Researcher: How does a binder grip a surface where exposed hydrophobic side chains lie among long, flexible, charged ones? That is the problem at this site on a BlaI/MecI/CopY family transcriptional regulator from unclassified Candidatus Bathyarchaeota.

The target is: MSTSIQTLTQTKVKVLQPSEPTGRKEEYPTLSLPPNASCPDVIVELLKTDWGRKAPRTLNEIMEAMKLNALHYPKGTVSGRLADMTKKGVLRRIQTERGYGYILIKP

The starting nanobody is: QVQLQESGGGLVQPGGSLRLSCAASGSDLRNVYIGWYRQAPGKQREPVAISLPKDSKSYAEPVKGRFTISRDNAQNKVYLQMNSLKPEDTAVYYCWLNNTEEYDESWGQGTQVTVSS

Modelled complex:
């Protein structure tokens, strides 16, 4: 409550938005998982957050979220798990401008 | 529980247009993925166009530039404007909804679109 209003002051519309080359990083979720959590479990927990529920998240976004939470898996492992979970109906894959993103359908 | 009712399917000649409607009840549309899948005879159901919660849109490659998805949150409806229709667009079109707050997806009963000379 105390300062949450300031997160949406919309000062980004501020006068200093002249074709800025630097992109804005999305607010990545913070997870509380043991360091030995399985890759599929981490994917589910990420996609259960508001970050993962309100937009399809690409492989690169998921891997960045993992990295920021000190969770590390080879890219091929993460991509293979995403494909497998999609085939099993746990996820759905949605085409986005940034490539395929994933949403959680059944945890 | 969400119920979806499609309408607007029919028979049309190649190059023609159709507009599909889907009325949703049991959920408002602000926090949902809602859109259209299709299934042609002998093929798996595939995504066509999906409206995302923040007004972005996803289109399958074969329909980009020809189909436009839109939503009317006040009337709880989503539409698919299909232009420049081709015989390969012939399929049953299903409205689909995923409520991001409940991990639940819903399907309509489907509406037939037939593109034939």
């Amino acid at each position: 409550m105390s300062t949450s209003i300031q997160t949406l002051t919309q000062t980004k519309v501020k006068v200093l938005q002249p074709s800025e080359p630097t992109g804005r990083k999305e607010e990545y979720p913070t997870l509380s998982l043991p360091p030995n959590a399985s890759c599929p479990d981490v994917i589910v927990e990420l996609l259960k957050t508001d970050w993962g529920r309100k937009a399809p998240r690409t492989l690169n976004e998921i891997m960045e979220a993992m990295k920021l939470n000190a969770l590390h898996y080879p890219k091929g492992t993460v991509s293979g798990r995403l494909a497998d979970m999609t085939k099993k109906g746990v996820l759905r894959r949605i085409q986005t401008e940034r490539g395929y993103g994933y949403i959680l359908i059944k945890p | 529980q969400v119920q979806l009712q499609e309408s607007g399917g029919g028979l049309v000649q190649p190059g023609g247009s159709l507009r599909l409607s889907c009325a949703a009840s049991g959920s408002d549309l602000r926090n949902v993925y809602i859109g259209w899948y299709r299934q042609a005879p002998g093929k798996q159901r595939e995504p066509v166009a999906i409206s995302l919660p923040k007004d972005s849109k996803s289109y399958a490659e074969p329909v980009k530039g020809r189909f436009t998805i839109s939503r009317d949150n006040a009337q709880n409806k989503v539409y698919l404007q299909m232009n420049s229709l081709k015989p390969e667009d012939t399929a049953v079109y299903y409205c689909w909804l995923n409520n991001t707050e409940e991990y639940d997806e819903s399907w309509g009963q489907g509406t037939q679109v037939t593109v034939s000379s």

Modeller: Every structure and binding effect here is predicted; none of these binders has been made or assayed. Numbering is sequential along each chain, without an antibody scheme.

Researcher: The binder's CDR3 Tyr103 lies against target Lys48, Arg53, Leu104 and Pro107, hydrogen-bonding to Arg53 and the Lys48 backbone. Tighter or looser binding after Y103F?

Modeller: Tighter, by prediction, so this becomes the running best. Phenylalanine loses both hydrogen bonds but keeps all four neighbours, suggesting that the ring matters and the hydroxyl is dispensable.

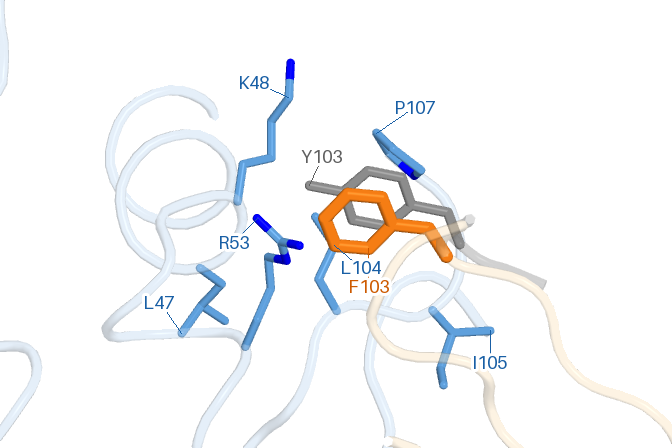
Y103F near target Lys48, Arg53, Leu104 and Pro107, with the old side chain gray, the new one orange and target residues blue. The close-ups each come from a single predicted structure, whose polar contacts are dashed; the description keeps to bonds found in a majority of the models.

Researcher: In CDR1, Tyr33 touches target Pro56, Ile94 and Ile103. Can the Y33L variant out-bind the running best?

Modeller: No, it is predicted to fall far short. Leucine loses target Ile94, and binder Asn98 leaves target Ile105. The smaller side chain probably cannot span this hydrophobic patch.

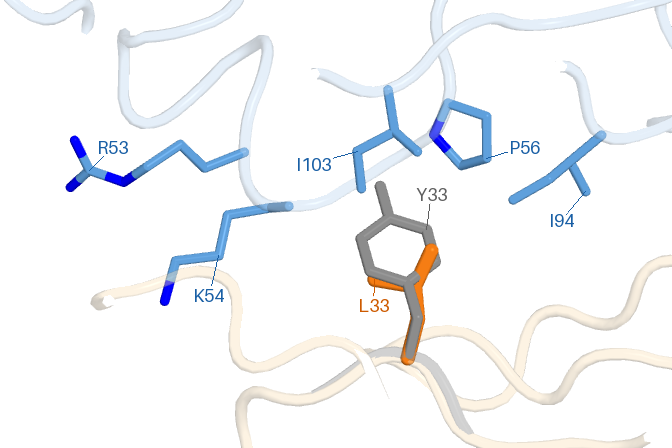
Y33L near target Pro56, Ile94 and Ile103, with the old binder overlaid on the new pose.

Researcher: CDR2's Ile50 rests on target Ile94. Relative to the running best, would I50Y be expected to raise or lower binding?

Modeller: Lower it, most likely. Tyrosine still meets target Ile94, and binder Leu52 joins it, so the contacts don't explain the loss.

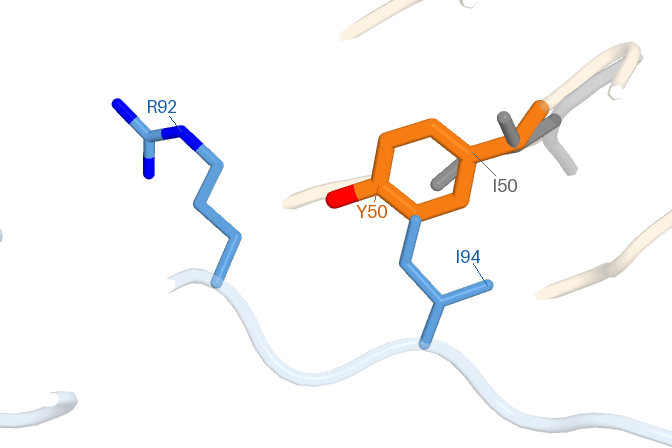
I50Y beside target Arg92 and Ile94.

Researcher: CDR3's Asn98 touches target Ile105. Can you tell me whether N98F improves or worsens binding?

Modeller: Improves it in the model, and the mutation is carried forward. Phenylalanine covers target Ile103 as well as Ile105, plausibly suiting them better than a polar amide. Binder Tyr37 gains contact with target Arg92, while binder Trp96 loses target Arg92 and Ile103.

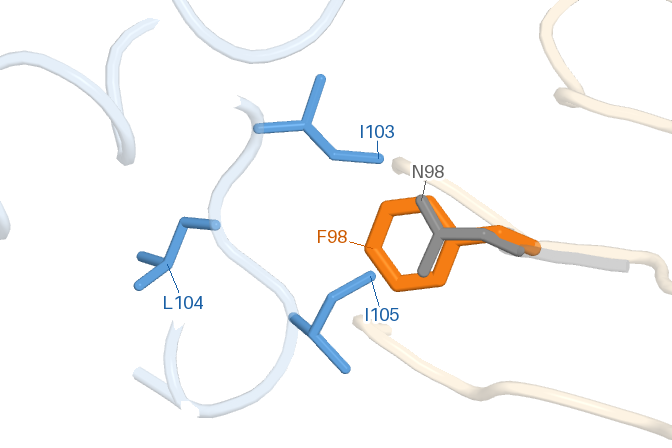
N98F beside target Ile103, Leu104 and Ile105.

Researcher: Binder Tyr33 now hydrogen-bonds to the target's Ala55 backbone alongside its three hydrophobic contacts, and CDR2's Leu52 touches target Pro56. Tighter or looser after Y33L/L52I?

Modeller: Much looser, as computed. Ile52 keeps target Pro56, but Leu33 holds only target Ile103. Given the earlier trial, Y33L could account for the drop by itself.

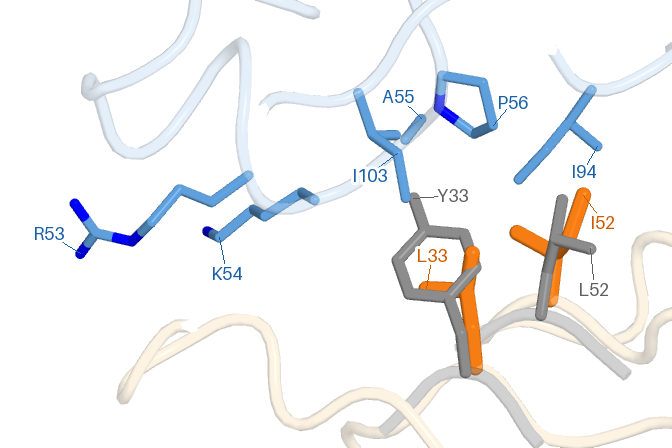
Y33L/L52I near target Ala55, Pro56, Ile94 and Ile103.

Researcher: Y33I replaces that same tyrosine, with its backbone bond and hydrophobic contacts. Can this variant out-bind the running best?

Modeller: No, its predicted binding is far weaker. Isoleucine also reaches only target Ile103, and binder Thr100 stops packing against target Arg53. Neither branched side chain seems able to stand in for tyrosine.

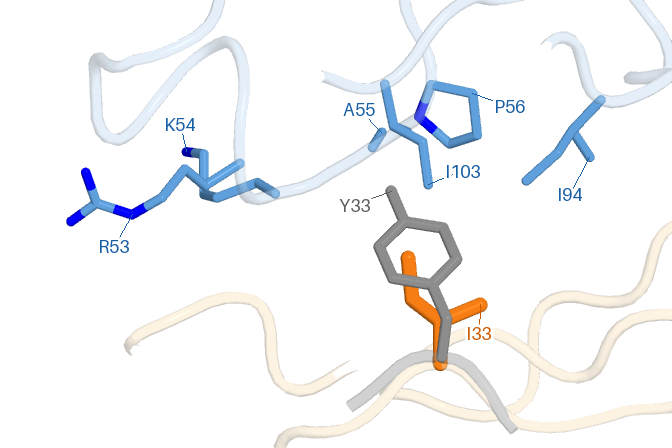
Y33I near target Ala55, Pro56, Ile94 and Ile103.

Researcher: Y33F/F98L changes that tyrosine together with binder Phe98, which covers target Ile103 and Ile105. Would you expect it to raise or lower binding?

Modeller: Lower it sharply, most likely. Phe33 touches target Lys54, Ala55, Pro56, Ile94 and Ile103 but lacks the hydrogen bond. Leu98 keeps both isoleucines, while binder Glu105 loses target Ile105. Either the missing hydroxyl or the missing ring could be responsible.

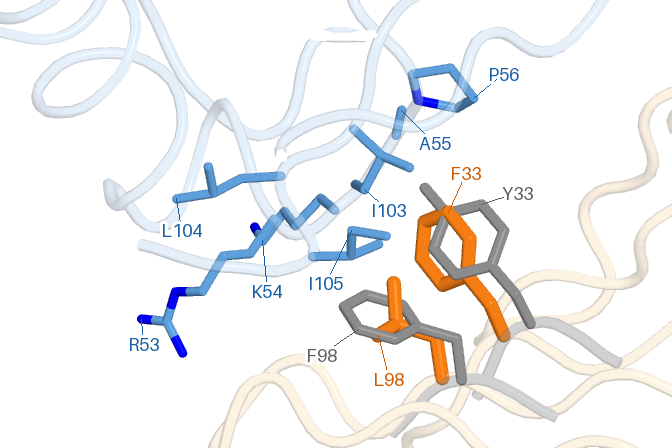
Y33F/F98L near target Ala55, Pro56, Ile103 and Ile105.

Researcher: CDR2's Ser58 hydrogen-bonds to the target's Gln95 backbone, and binder Phe103 contacts target Lys48, Arg53, Leu104 and Pro107. Does S58F/F103Y improve or worsen binding?

Modeller: Worsens it greatly, by prediction. Phe58 trades the bond for contact with target Pro56, Ile94 and Thr96. Tyr103 keeps only target Leu104 and Pro107, and binder Tyr37 leaves target Arg92. Undoing Y103F probably contributes, so S58F cannot be judged alone.

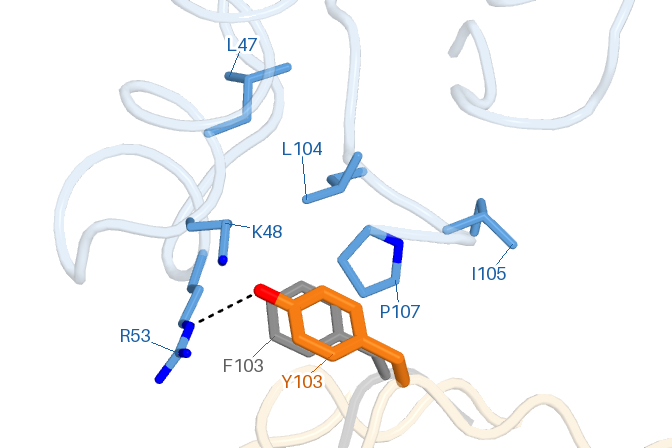
F103Y near target Lys48, Arg53, Leu104 and Pro107.

Researcher: S58N changes only that serine bonded to target Gln95. Tighter or looser?

Modeller: Looser, in the model. Asparagine keeps the bond and adds target Ile94 and Thr96, while binder Tyr37 loses target Arg92. Partly burying an amide may cost more than those contacts return.

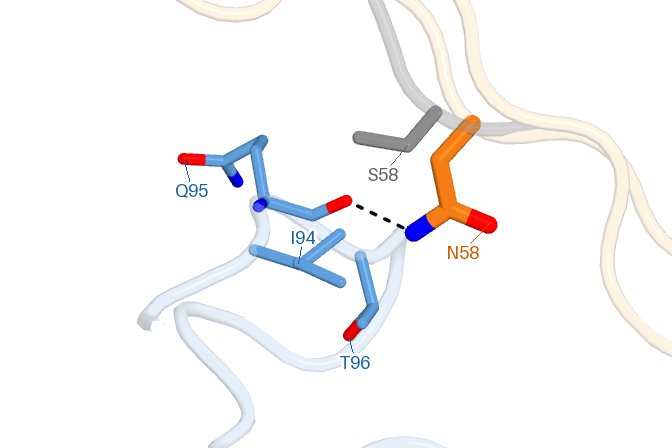
S58N beside target Ile94, Gln95 and Thr96.

Researcher: S58L/T100S changes the same serine plus CDR3's Thr100, which leans on target Arg53 and bonds to it through its own backbone. Can this variant out-bind the running best?

Modeller: Yes, it is predicted to, and both mutations stay. Leu58 gives up the hydrogen bond to lie against target Pro56 and Thr96. Ser100 still touches target Arg53 and now bonds to that residue's backbone. Binder Tyr33, Leu52 and Trp96 gain target Arg53, Ala55 and Ile103 respectively, while binder Tyr33, Tyr37 and Glu105 lose target Ile94, Arg92 and Ile105. The interface may settle into a better fit, but neither mutation can take sole credit.

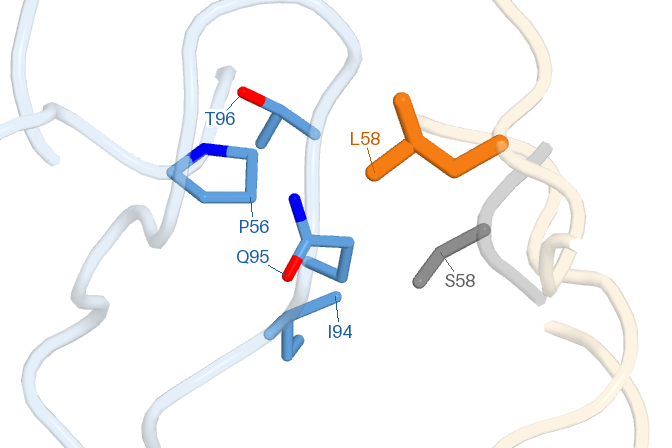
S58L near target Pro56, Ile94, Gln95 and Thr96.

Researcher: CDR3's Trp96 touches target Ile103, and Ser100 holds target Arg53. Would W96A/S100W be expected to raise or lower binding?

Modeller: Lower it greatly, most likely. The nanobody sits differently: Ala96 makes no lasting contact, while Trp100 meets target Pro40, Met85 and Lys88 and hydrogen-bonds to target Asp84. Removing one large ring and adding another elsewhere may spoil the original fit.

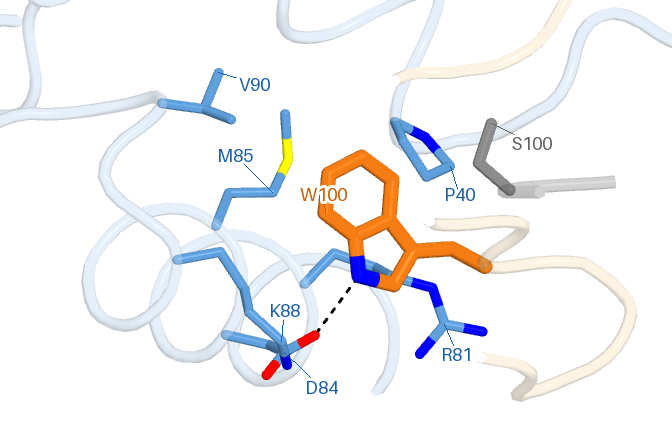
S100W near target Pro40, Asp84, Met85 and Lys88, with the old binder overlaid on the new pose.

Researcher: CDR1's Asn31 only grazes target Lys54, while Ser100 bonds to the target's Arg53 backbone. Can you tell me whether N31S/S100N improves or worsens binding?

Modeller: Worsens it, as computed. Ser31 has no stable partner, and Asn100 keeps the hold on target Arg53, adding a bond from its own backbone. Binder Tyr37 regains target Arg92, but binder Tyr33 stops packing against target Arg53. That loss might matter, though the two mutations aren't separated.

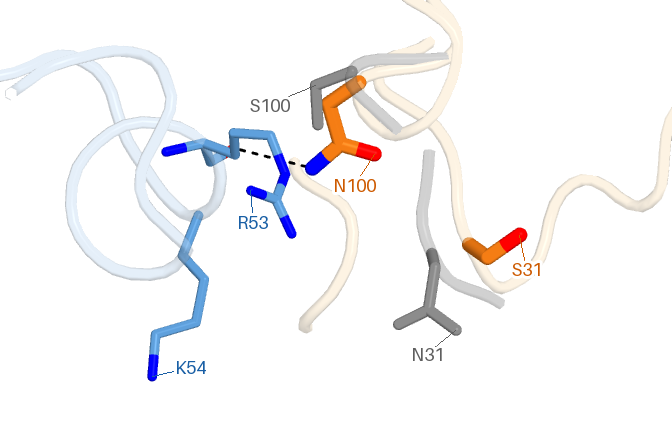
N31S/S100N near target Arg53 and Lys54.

Researcher: Binder Phe98 covers target Ile103 and Ile105. Tighter or looser after F98L alone?

Modeller: Far looser, by prediction. Leucine touches both isoleucines, but perhaps less fully than a broad ring. Binder Trp96 gains target Arg92, and binder Tyr33 loses its packing with target Arg53. F98L could therefore explain the Y33F/F98L result, leaving the value of Tyr33's hydroxyl unsettled.

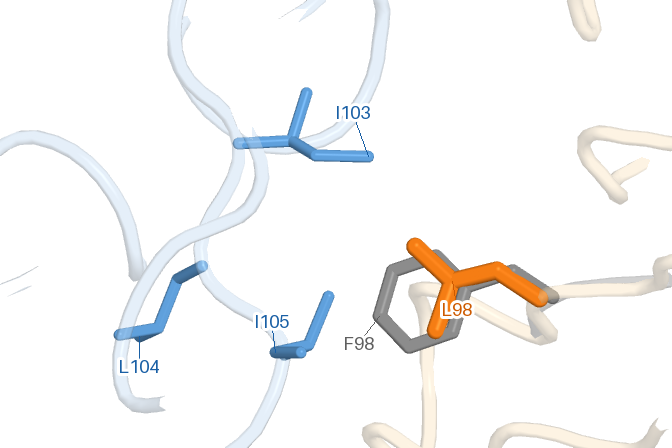
F98L beside target Ile103, Leu104 and Ile105.

Researcher: Binder Asn31 brushes target Lys54, and Phe103 sits among target Lys48, Arg53, Leu104 and Pro107. Can N31H/F103Q out-bind the running best?

Modeller: No, it falls short in the model. His31 finds no steady contact. Gln103 bonds to the target's Leu104 backbone and touches Pro107, but loses Lys48 and Arg53. Their long carbon stems probably favor a ring, although N31H may contribute.

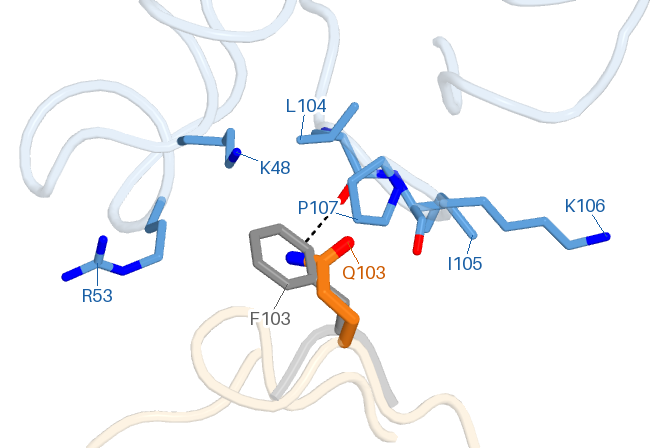
F103Q near target Lys48, Arg53, Leu104 and Pro107.

Researcher: CDR3's Glu105 forms a salt bridge with target Arg92. Would E105D be expected to raise or lower binding?

Modeller: Lower it, most likely. The bridge survives and binder Trp96 gains contact with that arginine, so the contacts offer no clear cause. Aspartate's shorter reach may strain the pairing.

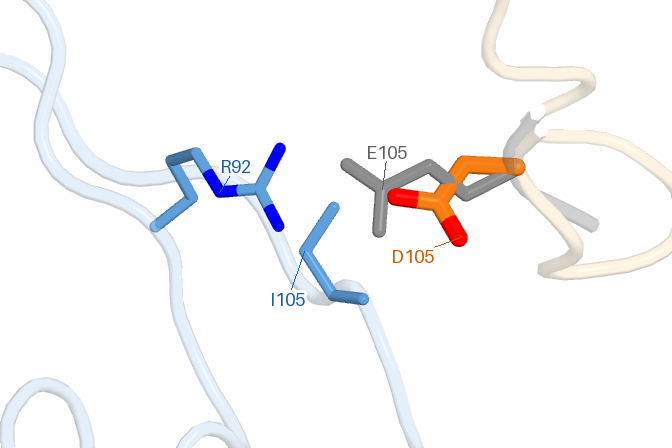
E105D beside target Arg92 and Ile105.

Researcher: Binder Leu52 rests on target Ala55 and Pro56. Does L52Y improve or worsen binding?

Modeller: Worsens it, by prediction. Tyrosine keeps both contacts, but binder Tyr33 and Leu58 lose their packing against target Arg53 and Pro56 respectively. The larger ring may displace its neighbours.

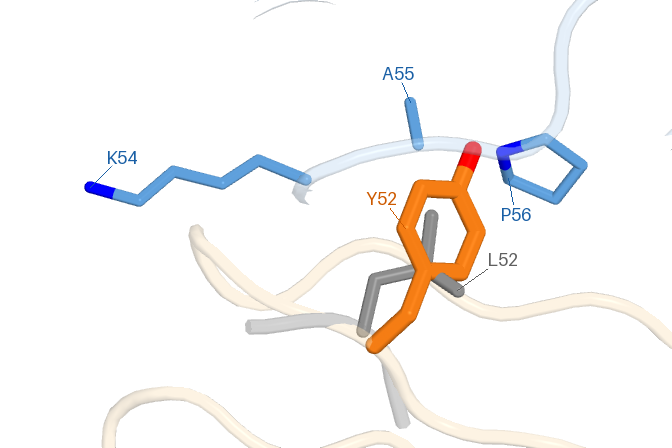
L52Y beside target Lys54, Ala55 and Pro56.

Researcher: Binder Ser100 touches target Arg53 and bonds to its backbone. Tighter or looser after S100I?

Modeller: Looser, as modelled. Isoleucine contacts target Arg53 and Lys54 without the hydrogen bond, and binder Tyr33 shifts its packing from target Arg53 to Ala55. A small polar side chain seems to fit best here.

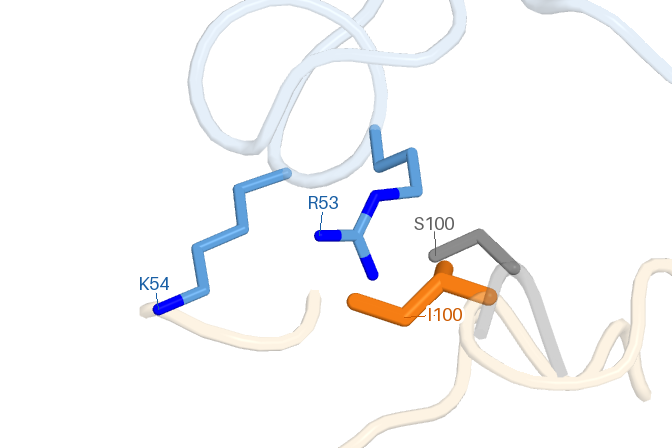
S100I beside target Arg53 and Lys54.

Researcher: Which design is best overall?

Modeller: The one carrying S58L/N98F/T100S/Y103F. It is predicted to bind far better than the start, and its interface is modelled with confidence.

Its sequence is: QVQLQESGGGLVQPGGSLRLSCAASGSDLRNVYIGWYRQAPGKQREPVAISLPKDSKLYAEPVKGRFTISRDNAQNKVYLQMNSLKPEDTAVYYCWLFNSEEFDESWGQGTQVTVSS

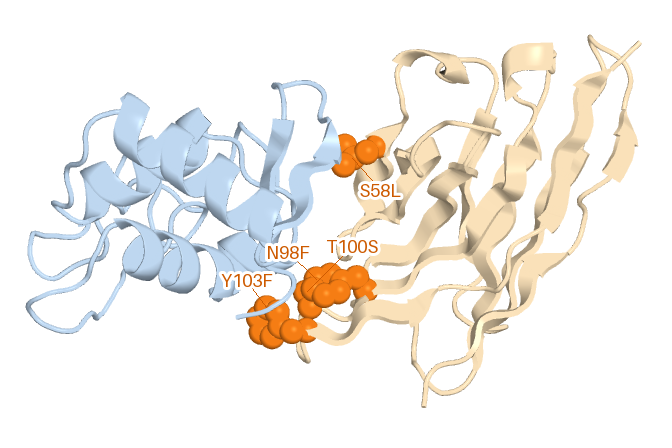
The whole final complex, with the target pale blue, the binder pale orange and side chains that differ from the start as orange spheres.

Researcher: So what does this target want from a binder?

Modeller: The predictions favor three aromatic binder residues: Tyr33 over target Pro56 and Ile103, bonded to the Arg53 and Ala55 backbones; Phe98 across target Ile103 and Ile105; and Phe103 among target Lys48, Arg53, Leu104 and Pro107. Around them, they favor aliphatic Ile50 and Leu52, Leu58 together with a small, hydrogen-bonding Ser100, and Glu105 reaching target Arg92. The final model also has salt bridges from binder Glu101 to target Arg53 and Lys54, and from binder Lys64 to target Glu97, though no trial probes them.

They disfavor aliphatic replacements at binder positions 33 and 98, tyrosine at 50 or 52, asparagine at 58, bulk at 100 and a shorter acid at 105. Extra hydrogen bonds alone are no guarantee of better predicted binding, as the preference for phenylalanine over tyrosine at 103 shows.